Variants of a minibinder against a DUF3467 domain-containing protein

The target is a DUF3467 domain-containing protein from the Patescibacteria group.

Target sequence: MADKPKEIKVNPNTVVGTNYAQLVGVSVTDMDVTLEFVFINPRNNSEGVVVSRVTLPKDVALSLAEKINSTIQIHDKKTTKKI

Starting binder: SERLRRRRLPEGDTFDFAFVDIENRTVYQVKVRLEGGRLHATFPPNSGFSPAEERELRARIEALPGDATAQQLRAVALRALLEVRAEEEARRRQ

In silico complex, binder last:
Amino acid sequence: MADKPKEIKVNPNTVVGTNYAQLVGVSVTDMDVTLEFVFINPRNNSEGVVVSRVTLPKDVALSLAEKINSTIQIHDKKTTKKI
Amino acid sequence: SERLRRRRLPEGDTFDFAFVDIENRTVYQVKVRLEGGRLHATFPPNSGFSPAEERELRARIEALPGDATAQQLRAVALRALLEVRAEEEARRRQ
Repeated sequence: MADKPKEIKVNPNTVVGTNYAQLVGVSVTDMDVTLEFVFINPRNNSEGVVVSRVTLPKDVALSLAEKINSTIQIHDKKTTKKI
Repeated sequence: SERLRRRRLPEGDTFDFAFVDIENRTVYQVKVRLEGGRLHATFPPNSGFSPAEERELRARIEALPGDATAQQLRAVALRALLEVRAEEEARRRQ
């Protein structure tokens, strides 16, 4: 119970490393979108690990894609400032 | 089989899969449909797969029973993609 659900902590140790992924799987059904991030073993290219799998309602997945694109565009405009 | 019920993927449902290979900047695509109790794989133009790869992946998907779950379909497609990638890469290095 003490390591459980209603207590939210930000633990810096959980962000020490990043999950590196070479593949992203996107599967779409009538109901949802599932994203799978895959790390491919550099010693055995036929072996991969799904390091994260997230299933979203389709409308949320569309909003996420739009926000990724718009956030990148905002950053790129801010960085260039001249265009 | 008593475990093979038809509740997992409704008849006529489709799964559209896209795999983004970040390192090679390639997108691989396949569509899977359940029709007549059987799974069918189709590939859009410029699917990212060679014709031989399309044939191999189609065969693996269509060998699955018609009551395969979405998770089972994702796993088979991913595994087949990884194997095809690894085989092609090994051949190029020979």

All structures and outcomes here are computed predictions, not measurements, and real binding may differ.

Trial 1. The binder changes E23V and E89S leave predicted affinity about the same. In a binder loop, valine lies against target Q22 as glutamate did, while S89 in helix 3 turns a marginal contact with target N45 into a hydrogen bond. Neither glutamate appears essential, and the starting design remains the running best.

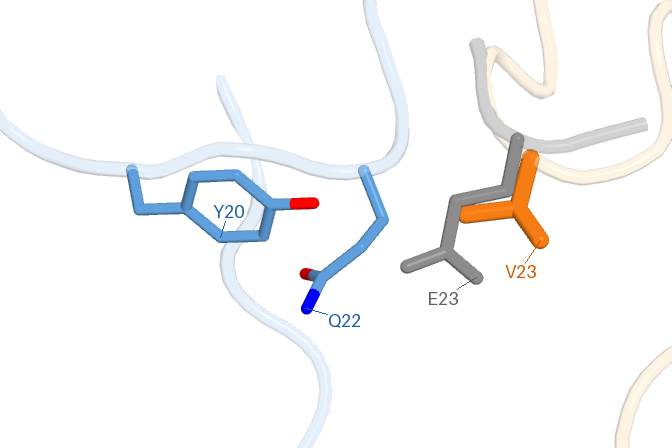
E23V near target Y20 and Q22, with the old side chain gray, the new one orange and target residues blue. The close-ups each come from a single predicted structure, whose polar contacts are dashed; the text counts only contacts that most of the models share.

Trial 2. E23H with R74T is expected to hurt, and the variant cannot be placed reliably on the target. Binder R74, in helix 3, normally lies across target S27, T34 and E36, forming a salt bridge with E36. Threonine lacks that reach and charge, a plausible cause, although histidine beside target Q22 may contribute.

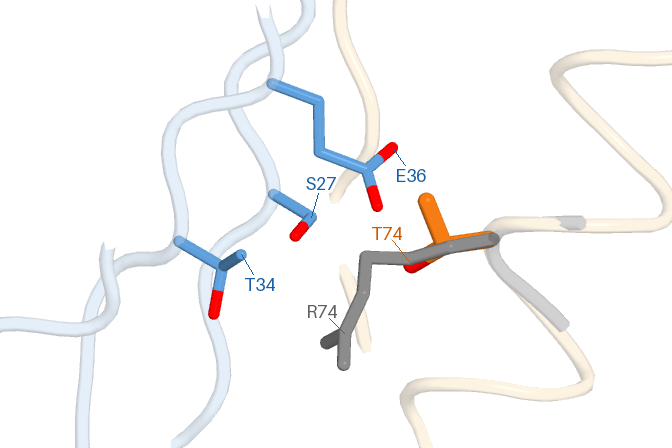
R74T with target S27, T34 and E36.

Trial 3. D13G and E23D make no appreciable difference by the score and are not kept. Glycine removes a negative charge from binder strand 1 near target D30, D23 retains the contact with target Q22, and binder R7 gains a salt bridge to target D32. These seemingly favorable electrostatics bring no net benefit.

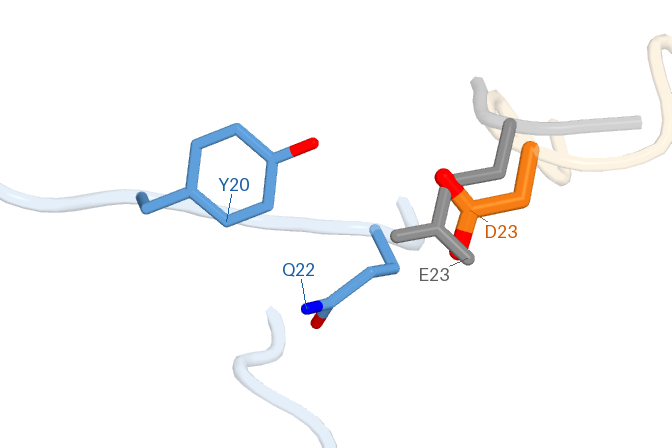
E23D beside target Y20 and Q22.

Trial 4. With L82A and E89K, predicted affinity falls. Binder L82 in helix 3 rests against target I40 and S46, whereas alanine only grazes target N45. Lysine at 89 is as peripheral as the glutamate it replaces, so the lost leucine packing is the likelier explanation.

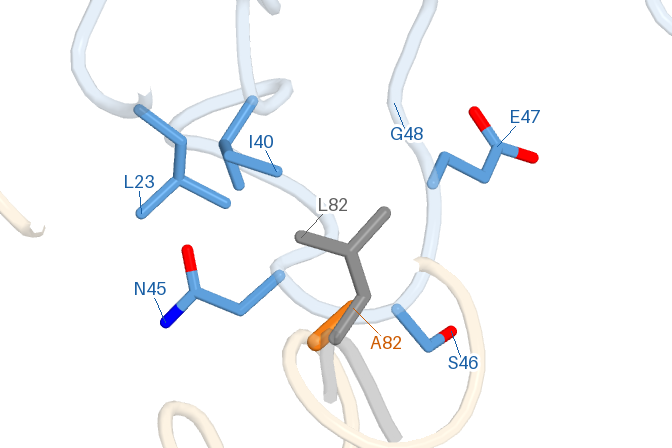
L82A with target L23, I40 and N45 to G48.

Trial 5. The pair A18W and V20N is predicted to impair binding, and no dependable complex emerges. Both positions lie in binder strand 1, whose backbone hydrogen-bonds here to target V26 and V24. A bulky tryptophan, or an asparagine with little preference for strands, could disturb this pairing.

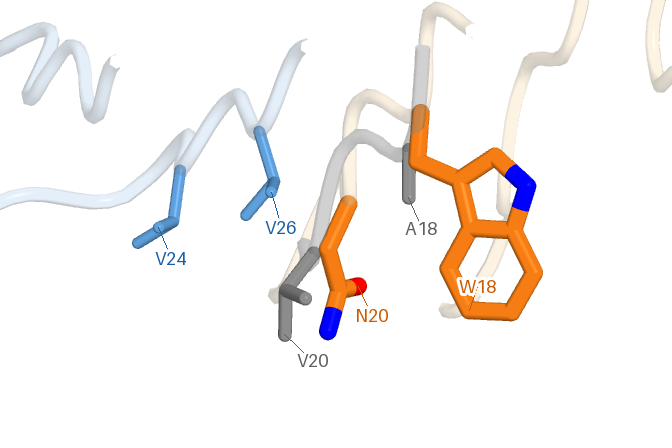
A18W and V20N opposite target V24 and V26.

Trial 6. A18V and E89P are neutral by the score and are set aside. Valine, which suits strands, preserves the backbone hydrogen bond to target V26. Proline gives up only a faint contact with target N45, and perhaps sits too near the end of helix 3 to disrupt much.

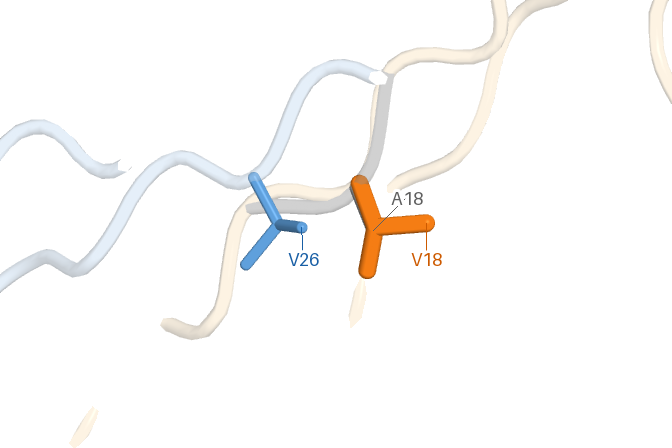
A18V opposite target V26.

Trial 7. The variant carrying L78M and L82Q is expected to be a weaker binder, and its placement is uncertain. The original helix 3 leucines cover target V38, I40 and S46. A more flexible methionine and a polar glutamine probably match this largely hydrophobic patch less well, though their effects cannot be separated.

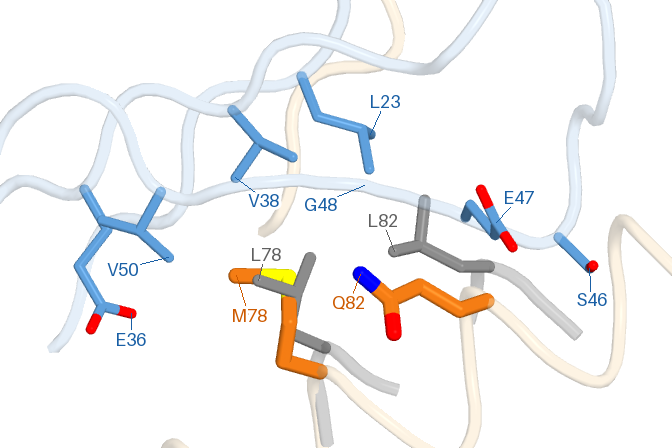
L78M and L82Q near target L23, V38, S46 and V50.

Trial 8. F15M and F17N, both in strand 1, are predicted to improve binding greatly. M15 reaches target S27 as well as T29, and N17 hydrogen-bonds to S27, where phenylalanine only packed. Binder R7 also gains a salt bridge to target D32, while binder Q71 and L78 meet target R53 and L23, respectively. Slimmer side chains may fit the small serine and threonine better than aromatic rings do. Both changes enter the running best.

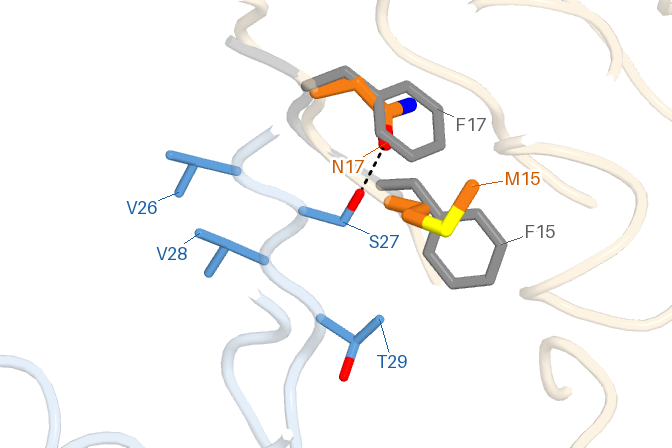
F15M and F17N along target V26 to T29.

Trial 9. After L9H and L78N, predicted affinity falls sharply, and the binding arrangement is left unresolved. Binder L9, in a loop, only brushes target T29, but L78 sits against target L23 and V38. Placing a polar amide on those hydrophobic side chains is the more probable source of harm.

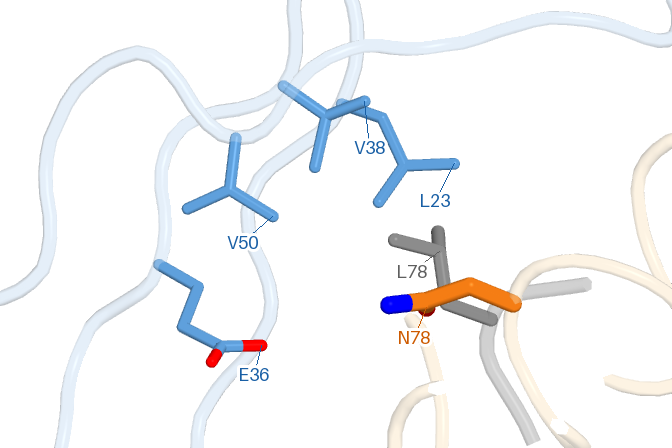
L78N, overlaid on the earlier design's pose, with target L23, E36, V38 and V50.

Trial 10. L9N combined with Q71E is far inferior by the score. N9 leaves target T29, and E71 in helix 3 scarcely reaches target R53 despite their opposite charges. Binder L4, R7 and L78 also lose contacts with target T55, D32 and L23, respectively. This suggests a wider shift, but the local contacts do not explain so large a drop.

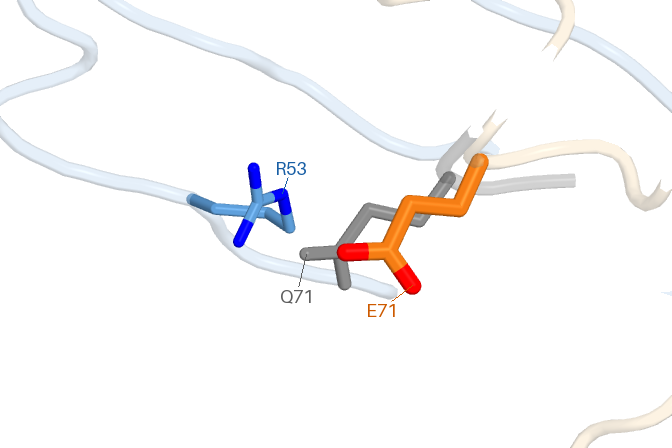
Q71E beside target R53.

Trial 11. R74H and L78E are expected to hurt considerably. H74 hydrogen-bonds to target S27 and E36 but forfeits the salt bridge. E78 abandons target L23 and V38 and brings a negative charge close to E36, while binder R7 and F19 lose contacts too. Charge repulsion and lost hydrophobic packing likely outweigh the new hydrogen bonds.

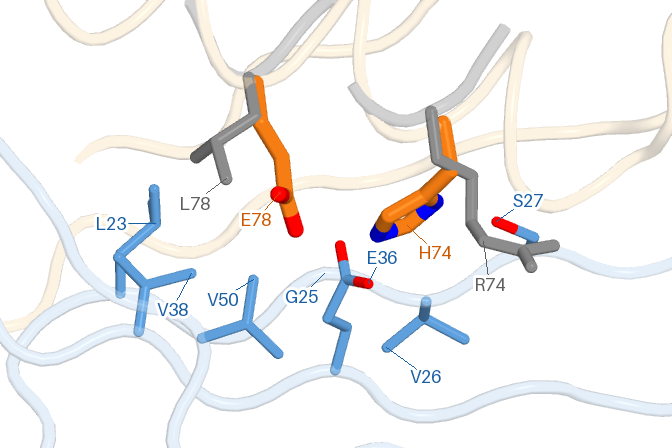
R74H and L78E with target L23, S27, E36 and V38.

Trial 12. D16M with R74T is predicted to impair binding severely. M16 keeps the strand 1 backbone bond to target V28. T74 hydrogen-bonds to target S27 but no longer reaches T34 or E36, and binder L4 and R7 lose their contacts. Together with trial 2, this points to the arginine, although neither trial isolates it.

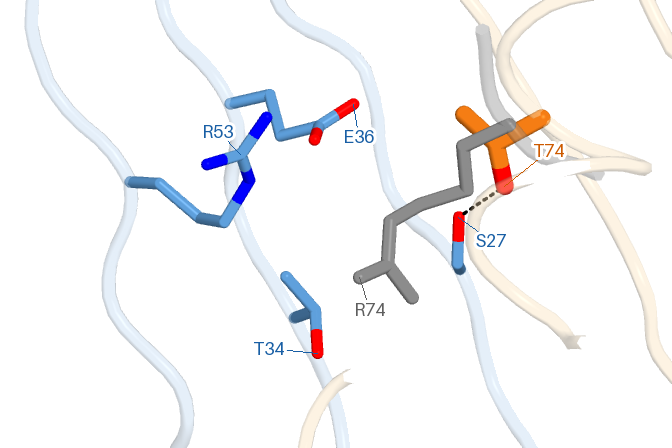
R74T with target S27, T34, E36 and R53.

Trial 13. With L4A and N17I, predicted affinity holds roughly steady, and the running best stands. A4 in helix 1 loses target T55, while I17 gives up the hydrogen bond to target S27, which binder R74 now bonds instead. Neither the T55 contact nor a polar residue at 17 seems indispensable.

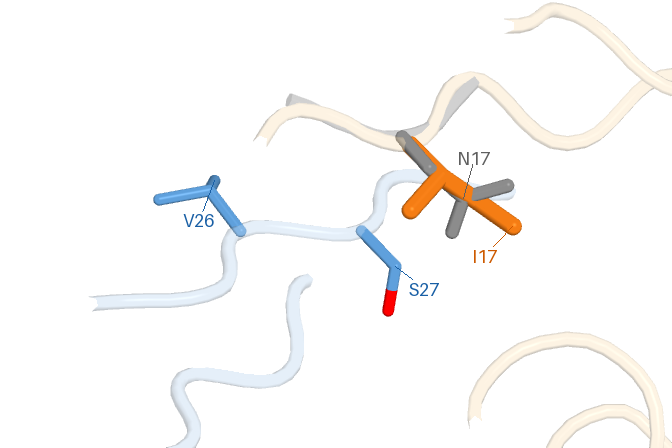
N17I beside target V26 and S27.

Trial 14. R7Y and R74K yield a design that is inferior by the score. Y7, in a loop, lies against target T29 and M31 without the D32 salt bridge. K74 contacts target S27 and hydrogen-bonds to T34 but misses E36, and binder Q71 and L78 each lose a contact. Positive charge alone may not replace arginine's longer reach and broad guanidinium group.

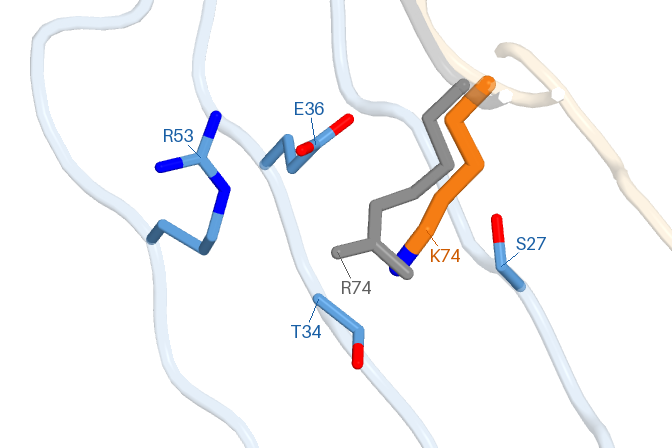
R74K with target S27, T34, E36 and R53.

Trial 15. A70H and E89L, toward opposite ends of helix 3, are expected to help, and both are carried forward. H70 makes a new, glancing contact with target T29, and L89 settles against target N45, which glutamate hardly reached. Binder I22 gains target L23 as binder Q71 leaves target R53. The leucine packing may account for the benefit, but histidine could share in it.

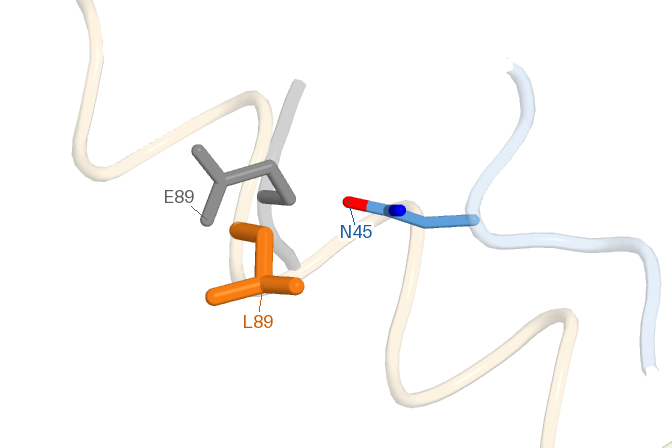
E89L beside target N45.

Trial 16. L4F and R7M are expected to have little net effect and are not adopted. Neither new side chain stays in contact with the target, so the packing against target T55 and the salt bridge to target D32 both disappear. These interactions therefore look secondary.

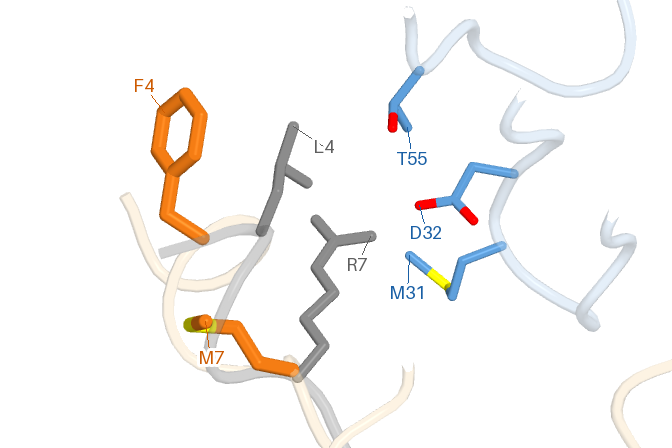
L4F and R7M with target M31, D32 and T55.

Trial 17. Introducing L4Y and L82A gives what is expected to be a weaker binder. Y4 still meets target T55, but A82 keeps only target S46, losing I40 and E47. Binder F19, I22 and L78 all withdraw from target L23, and new contacts by binder D21, Q71 and R85 apparently do not compensate. As in trial 4, alanine seems too small for position 82.

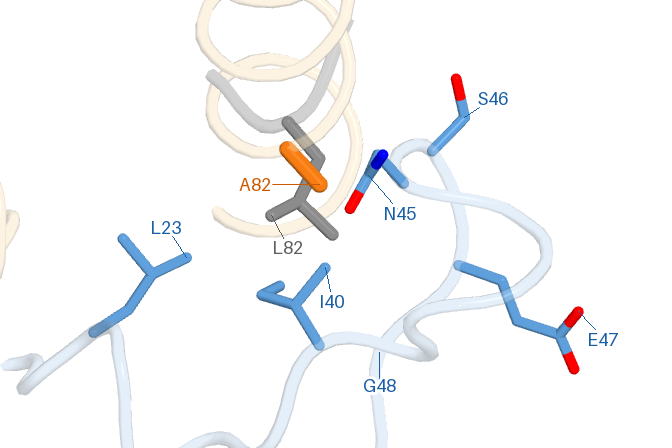
L82A among target L23, I40 and N45 to G48.

Trial 18. I22L and E23Y are predicted to impair binding markedly, leaving no trustworthy model of the complex. In the running best, binder I22 bonds to the backbone of target Q22 and contacts Q22, L23 and V24, while binder E23 hydrogen-bonds to target Y20. This loop may need isoleucine's shape, or may tolerate a ring at 23 less well than valine or aspartate.

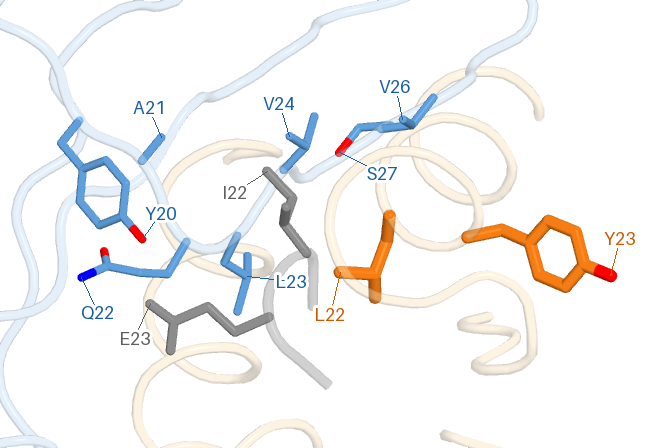
I22L and E23Y, overlaid on the earlier design's pose, near target Y20 to V24.

Trial 19. With N17M and L81V, predicted affinity rises, and both changes are kept. M17 packs against target S27 in place of the hydrogen bond. The shorter V81 in helix 3 only skims target L23, which binder I22 and L78 also release. Methionine may suit the strand better than asparagine, but the contacts alone do not account for the gain.

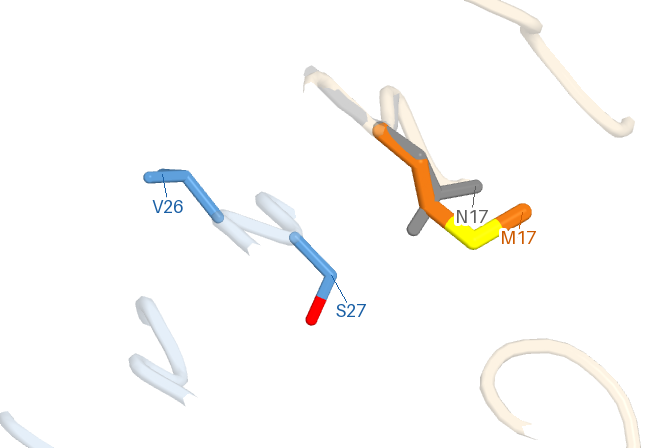
N17M beside target V26 and S27.

The best design overall is that of trial 19, which carries F15M, F17M, A70H, L81V and E89L relative to the start. It is far superior to the starting design by the score, and its interface is predicted with confidence.

Final binder: SERLRRRRLPEGDTMDMAFVDIENRTVYQVKVRLEGGRLHATFPPNSGFSPAEERELRARIEALPGDATHQQLRAVALRAVLEVRAEELARRRQ

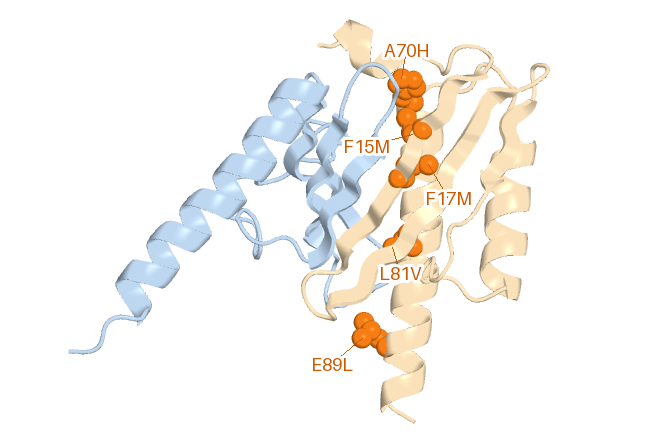
The final complex, with the target pale blue, the binder pale orange and side chains that differ from the start as orange spheres.

The predictions favor a binder that pairs with the target's strand, with backbone hydrogen bonds from binder positions 16, 18, 20 and 22 to target V28, V26, V24 and Q22. Alanine or valine suits 18, and V20 and I22 are best retained. Facing target S27 and T29, methionine at 15 with methionine, asparagine or isoleucine at 17 is preferred to a pair of phenylalanines.

On binder helix 3, the predictions favor arginine at 74 to reach target E36, leucines at 78 and 82 to cover target V38 and I40, and possibly leucine at 89 against target N45. Binder positions 4, 7 and 13 appear more forgiving. The changes to avoid, all inferred from paired substitutions, are shorter side chains at 74, polar or acidic residues at 78, and small or polar residues at 82, along with the combinations A18W with V20N, I22L with E23Y, and L9N with Q71E.